# Nanobody design against a Bacteroidota acylphosphatase

Target acylphosphatase: MKTIRIRVTGKVQGVFYRKTAKDRAIELGVTGWVRNEDDGSVTIEATGDPEQLINLVAWCADGPPRAIVEDVKVENIPFQDFPHFMSER

Starting nanobody, numbered sequentially along the chain: QVQLQESGGGLVQAGGSLRLSCTASGRNFRLIISGWFRQAPGKDREFVAAIDWDSGSTDNAGSVKGRFTISRDNAKNTVYLQMNSLKPEDTAVYYCAAVMYDDDDSTETRLYWGQGTQVTVSS

The predicted pose of the binder on its target:
Amino acid sequence: MKTIRIRVTGKVQGVFYRKTAKDRAIELGVTGWVRNEDDGSVTIEATGDPEQLINLVAWCADGPPRAIVEDVKVENIPFQDFPHFMSER
Amino acid sequence: QVQLQESGGGLVQAGGSLRLSCTASGRNFRLIISGWFRQAPGKDREFVAAIDWDSGSTDNAGSVKGRFTISRDNAKNTVYLQMNSLKPEDTAVYYCAAVMYDDDDSTETRLYWGQGTQVTVSS
Repeated sequence: MKTIRIRVTGKVQGVFYRKTAKDRAIELGVTGWVRNEDDGSVTIEATGDPEQLINLVAWCADGPPRAIVEDVKVENIPFQDFPHFMSER
Repeated sequence: QVQLQESGGGLVQAGGSLRLSCTASGRNFRLIISGWFRQAPGKDREFVAAIDWDSGSTDNAGSVKGRFTISRDNAKNTVYLQMNSLKPEDTAVYYCAAVMYDDDDSTETRLYWGQGTQVTVSS
């Protein structure tokens, strides 16, 4: 297992991005969190196995129907053990 | 500029085997996770298999478990998909995907996709 940080830019706030990301993460079995940032981007930290993480990153590029995703950036960060997937404010 | 190049697709009889390859090329990159997805006509893209480059840990979709094996060659920056006991239902375009650093462009990692390779399994 490993932990990644995903930064999504574009028209990604106010389009149910966080809600939909949480639903997809739960479906995949990923743990972590999703948050809107003050600059208009969305940040996700996710812990999982290779299948879970590559599927989540692929989904992030699509987003929900009303999102316009311009970029998806990923960082490999030190492992964190999350109890579940949370949507933060 | 980083690129992923697939090869090994083709036409095969049911019960047969194929081995797909996907080679990453470019300046100053590092592979983190590689995988295979597939898309049949009129269907959504479907996960097939993934591998962690650091640990070698692998995952397979349930539909291909026991038949397909993903592996890697670190020296060649190549991931493989060994496909055995092929069925007509496996017919699709197979896409290589990789989460990798493009060290020339920054310290940031992105998801990259190959162009796809056609696999056709005849009955």

All structures and binding effects here are computed predictions, not laboratory measurements.

1. The I32W/I51L/L111M substitutions are predicted to be neutral for affinity, so the starting design remains the reference, the best design so far. In CDR1, Ile32 packs against target Lys2, while the larger Trp also reaches Ile4 and Asn76. CDR2 position 51 loses a marginal contact with target Pro50. In CDR3, Met111 covers the same helical patch as Leu: target Ile54, Val57 and Ala58. Nearby, binder Ile33 loses target Leu53, so gains and losses may cancel.

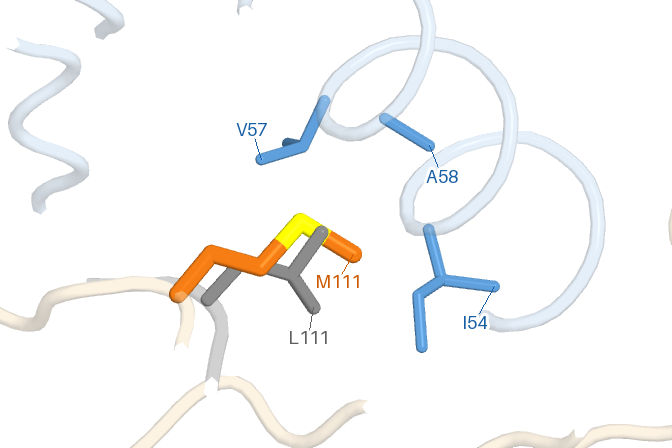
L111M beside target Ile54, Val57 and Ala58, with the old side chain gray, the new one orange and target residues blue. The close-ups each come from a single predicted structure, whose polar contacts are dashed; some don't hold up in repeat predictions, and the text doesn't count them.

2. There is reason to expect that I33A/D59Q/Y101F weakens binding. The candidate has no reliable pose, so only the old contacts offer clues. CDR1 Ile33 rests on target Pro50, Leu53 and Ile54, a nonpolar surface that Ala would cover poorly. CDR2 Asp59 hydrogen-bonds to the backbone of target Glu51, and CDR3 Tyr101 only grazes target Asn76.

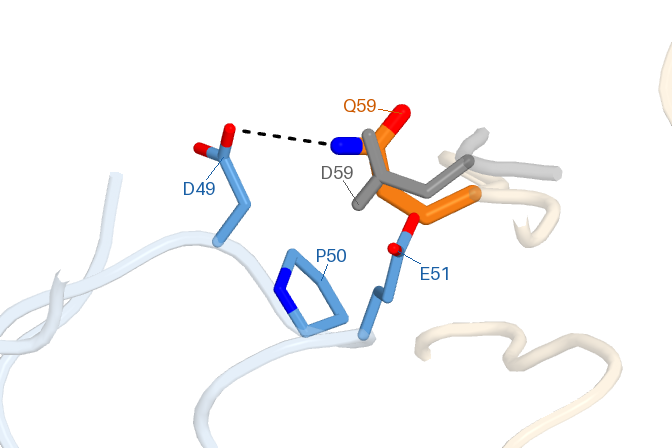
D59Q beside target Asp49, Pro50 and Glu51.

3. I51T/L111G lowers predicted affinity, and no trustworthy pose emerges. Gly removes the side chain that lies against target Ile54, Val57 and Ala58. That seems the likelier cause, since binder Ile51 hardly meets the target, although Thr could disturb the nanobody's own packing.

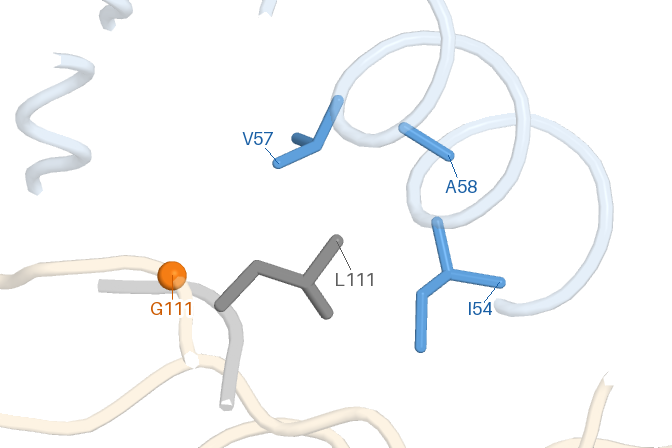
L111G beside target Ile54, Val57 and Ala58.

4. I33Y/D59I/R110N leaves the nanobody a weaker predicted binder, with an uncertain placement. Tyr33 may be too bulky for the target helix, Ile59 has no side-chain group for hydrogen bonding, and neutral Asn cannot reproduce the salt bridge from CDR3 Arg110 to target Asp71. Any of these could contribute.

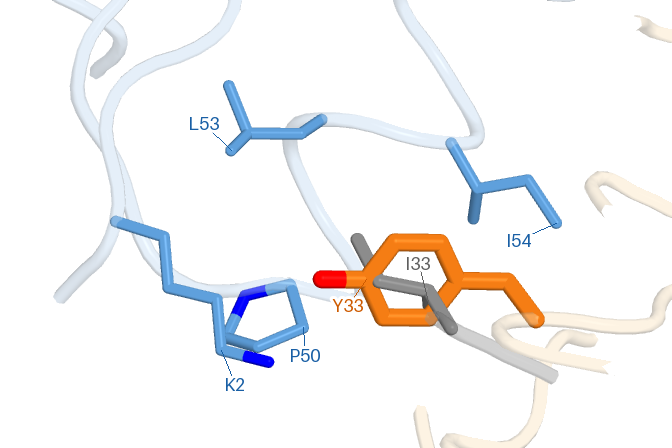
I33Y beside target Lys2, Pro50, Leu53 and Ile54.

5. The Y101V/T109I/R110Y substitutions reduce predicted affinity and yield no dependable pose. In the reference, CDR3 Thr109 pairs backbone to backbone with Val74 on a target strand, which Ile could also do. Val101 replaces only a glancing contact. Losing the Arg110 bridge to target Asp71 is a plausible cost, though untested alone.

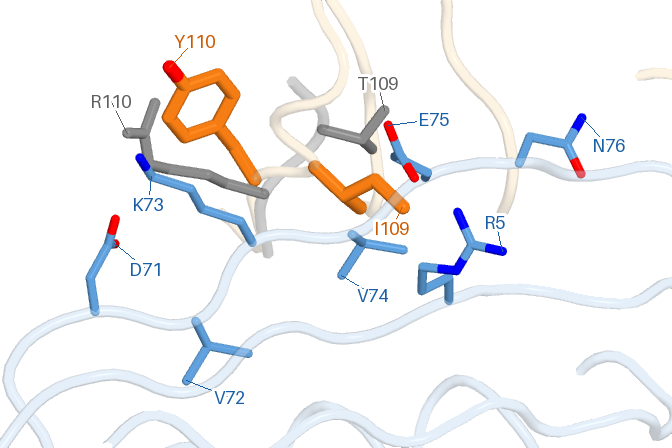
T109I/R110Y laid onto the reference pose, along target Asp71 to Asn76.

6. S34R/G35D/S57A is expected to weaken binding, and the complex cannot be modelled with confidence. CDR1 Ser34 and Gly35 sit just within reach of target Ile54, and CDR2 Ser57 brushes target Pro50. Larger, charged side chains beside a nonpolar patch may crowd it or be costly to bury.

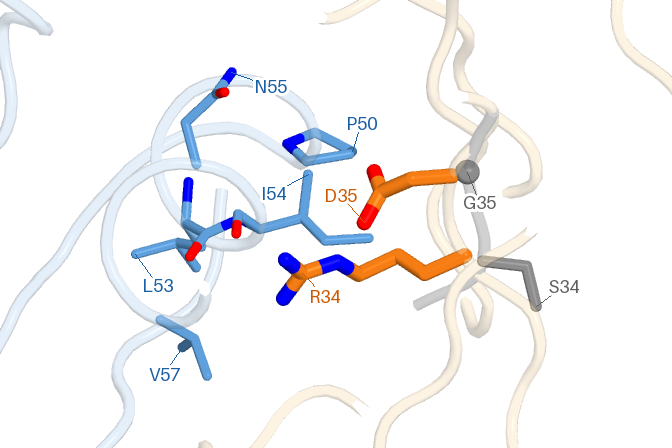
S34R/G35D laid onto the reference pose, near target Pro50, Leu53, Ile54, Asn55 and Val57.

7. G35A/D59E lowers computed affinity, again without a reliable pose. Ala35 adds a methyl group near target Ile54, where room may be scarce. Glu59 extends a negative charge already close to target Asp49 and Glu51, and could disrupt the hydrogen bond to that glutamate's backbone.

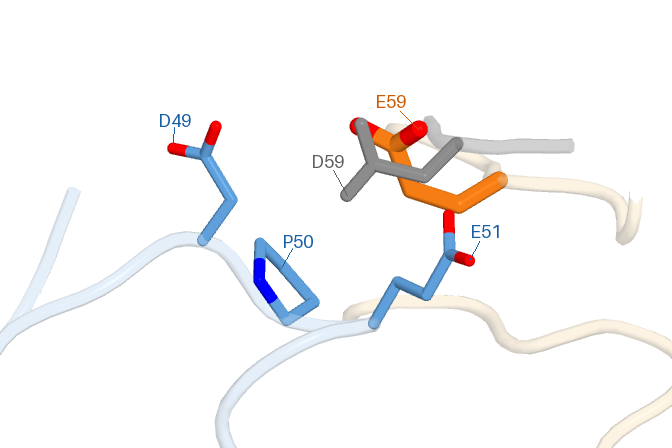
D59E beside target Asp49, Pro50 and Glu51.

8. I32F/T109Q makes the nanobody a far stronger predicted binder and becomes the reference. Phe32 extends the packing from target Lys2 to Ile4 and Asn76. Gln109 keeps the backbone pairing with target Val74 and trades a further hydrogen bond there for one to Asn76. Binder Thr107 also gains a hydrogen bond to target Glu75. Both swaps plausibly improve the fit to the strands, but Trp32 reaches the same residues in candidate 1 without a net gain, so reach alone is not the explanation.

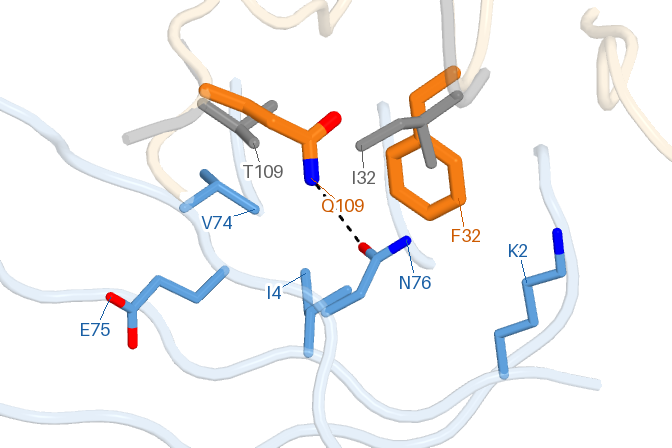
I32F/T109Q beside target Lys2, Ile4, Val74, Glu75 and Asn76.

9. The D52G/D54S/S57L substitutions sharply reduce predicted affinity. CDR2 Asp52 and Asp54 each form a salt bridge with target Lys2, which neither Gly nor Ser can do, and binder Phe32 loses that lysine too. Leu57 now packs on target Pro50, apparently too little to compensate for the lost charge pairing.

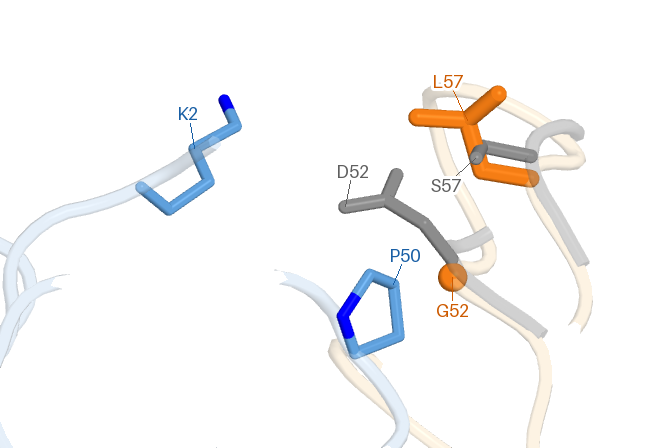
D52G/S57L beside target Lys2 and Pro50.

10. There is reason to expect that F32L/A97V/Y101R makes binding much weaker. Leu32 only skims target Lys2 and Asn76, where the aromatic ring packs, and Arg101 finds no stable partner. CDR3 Val97 gains packing on target Ile54, but the hydrogen bonds from binder Thr107 and Gln109 disappear. The strand side of the interface appears to loosen.

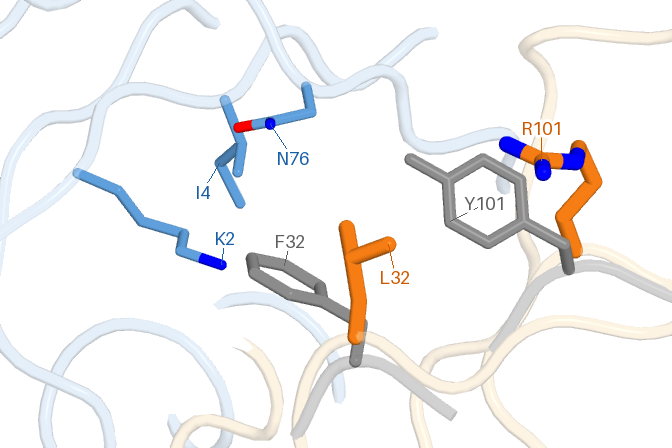
F32L/Y101R beside target Lys2, Ile4 and Asn76.

11. D54E/T107G/Q109I lowers predicted affinity. Glu54 preserves the bridge to target Lys2. Ile109 retains the backbone pairing and packs along target Val74, Glu75 and Asn76, but gives up the hydrogen bond to Asn76. Gly107 loses its bond to target Glu75 and may make CDR3 too flexible. The reference stays.

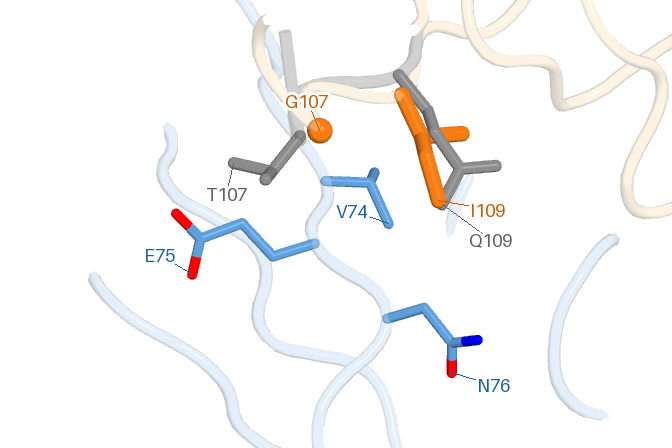
T107G/Q109I beside target Val74, Glu75 and Asn76.

12. D54E/T107N/L111M leaves the nanobody a stronger predicted binder and becomes the reference. Glu54 again bridges to target Lys2. Asn107 also forfeits the bond to target Glu75, so that bond appears dispensable. Leu111 in the outgoing reference covers only target Val57 and Ala58, and flexible Met recovers Ile54. This may help, although the same swap is part of neutral candidate 1.

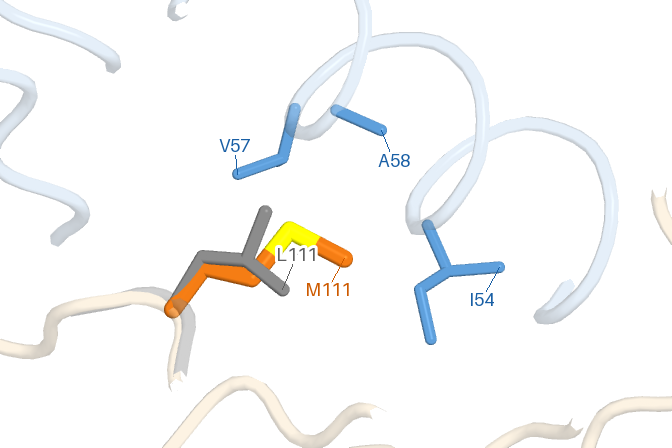
L111M beside target Ile54, Val57 and Ala58.

13. The F32Y/I51L/V99E substitutions greatly reduce predicted affinity, leaving no credible pose. CDR3 Val99 packs against target Val57 and Val74, so Glu would put a charge between nonpolar side chains, the most plausible penalty. Tyr32 adds a hydroxyl that may also fit poorly, while Leu51 is tolerated in candidate 1.

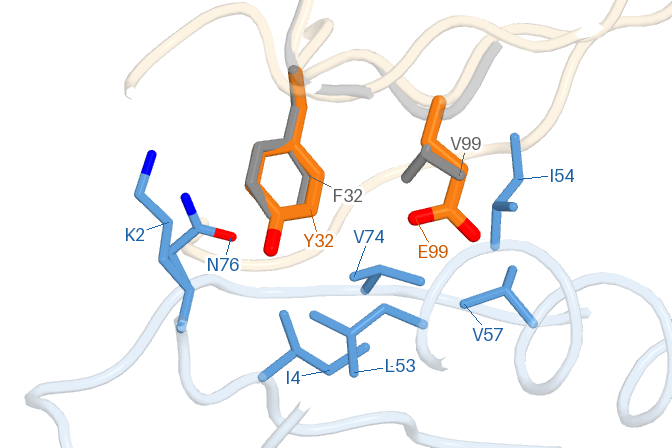
F32Y/V99E laid onto the reference pose, near target Lys2, Ile4, Ile54, Val57, Val74 and Asn76.

14. V99L/M100I/Q109I is expected to strengthen binding and becomes the reference. Ile109 again exchanges the hydrogen bond to target Asn76 for broader packing along the strand. Leu99 keeps target Val57 but loses Val74, position 100 has no steady contact before or after, and binder Glu108 loses its salt bridge to target Lys73. These contacts do not clearly explain the gain, particularly as Ile109 also appears in weaker candidates.

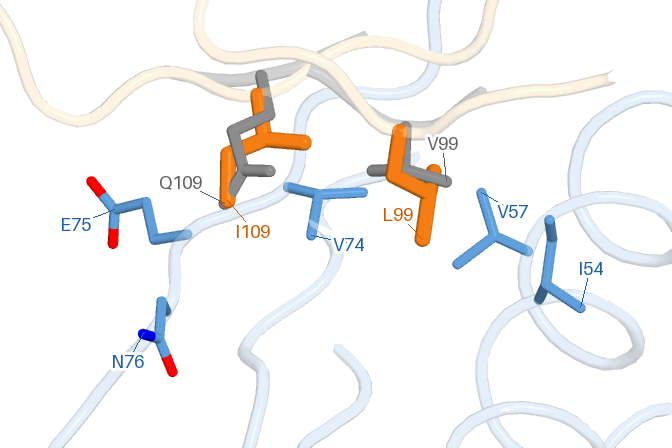
V99L/Q109I beside target Ile54, Val57, Val74, Glu75 and Asn76.

15. D59N/E108M keeps predicted affinity about the same, and the reference stands. Asn59 removes the like-charge pairing with target Asp49 and Glu51, keeps the bond to the Glu51 backbone and adds one to Asp49, but loses Pro50. Met108 packs on target Lys73 as Glu does. Framework Phe37 loses target Asn55, so small effects may offset one another.

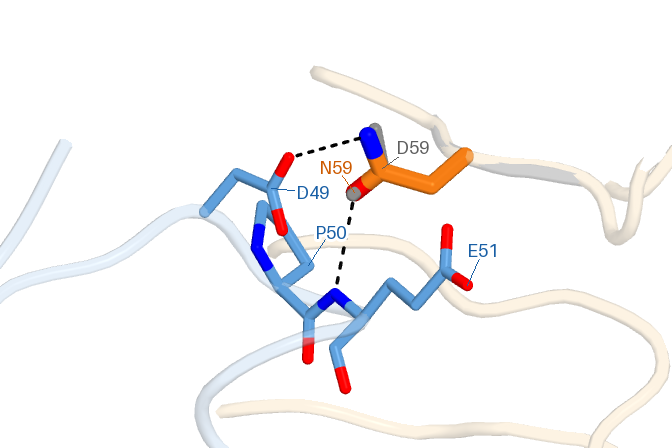
D59N beside target Asp49, Pro50 and Glu51.

16. F32T/D59N/A97I leaves the nanobody a much weaker predicted binder and is set aside. Small, polar Thr32 loses the ring's packing on target Lys2, Ile4 and Asn76. Asn59 still bonds to the target Glu51 backbone. Ile97 gains target Ile54 while binder Met111 loses it, suggesting crowding. As in candidate 10, shrinking position 32 and enlarging 97 come together, so their costs cannot be separated.

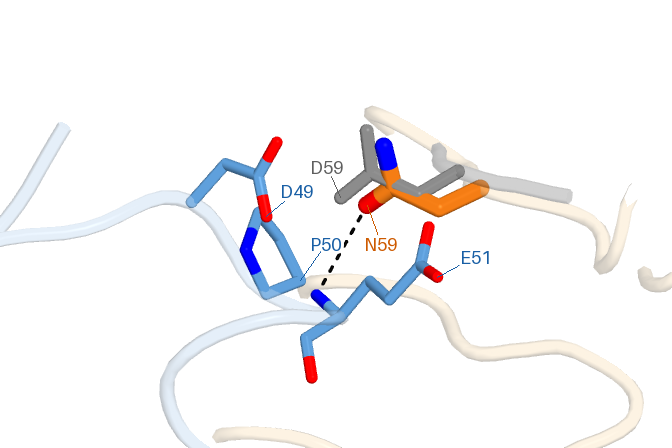
D59N beside target Asp49, Pro50 and Glu51.

Candidate 14 is the best overall, with a confidently modelled interface and far stronger predicted binding than the start. It carries I32F/D54E/V99L/M100I/T107N/T109I/L111M.

Final nanobody: QVQLQESGGGLVQAGGSLRLSCTASGRNFRLFISGWFRQAPGKDREFVAAIDWESGSTDNAGSVKGRFTISRDNAKNTVYLQMNSLKPEDTAVYYCAALIYDDDDSNEIRMYWGQGTQVTVSS

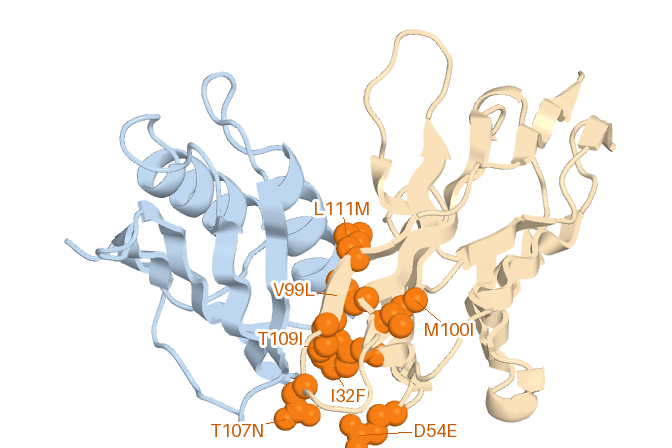
The final complex, with the target pale blue, the binder pale orange and side chains that differ from the start as orange spheres.

The predictions favor nonpolar coverage of the target helix from Pro50 to Ala58, supplied by binder Ile33, Phe37, Phe47, Ala50, Leu99 and Met111. On the strands, they favor Phe32 against target Lys2, Ile4 and Asn76, and backbone pairing from position 109, as Ile or Gln, to target Val74. Binder Tyr101 adds a hydrogen bond to target Asn76 in the final model.

Around this core, they favor acidic residues at binder positions 52 and 54 for target Lys2, Arg110 for target Asp71, and framework Arg45 for target Asp62. Binder position 59 suits Asp or Asn, which bond to the target Glu51 backbone.

Since every candidate combines swaps, the cautions are inferences. The predictions argue against small side chains at binder positions 32, 33 and 111, Gly at 107, added bulk at 33 to 35 or 97, charge at 99, and removing the partners of target Lys2 or Asp71.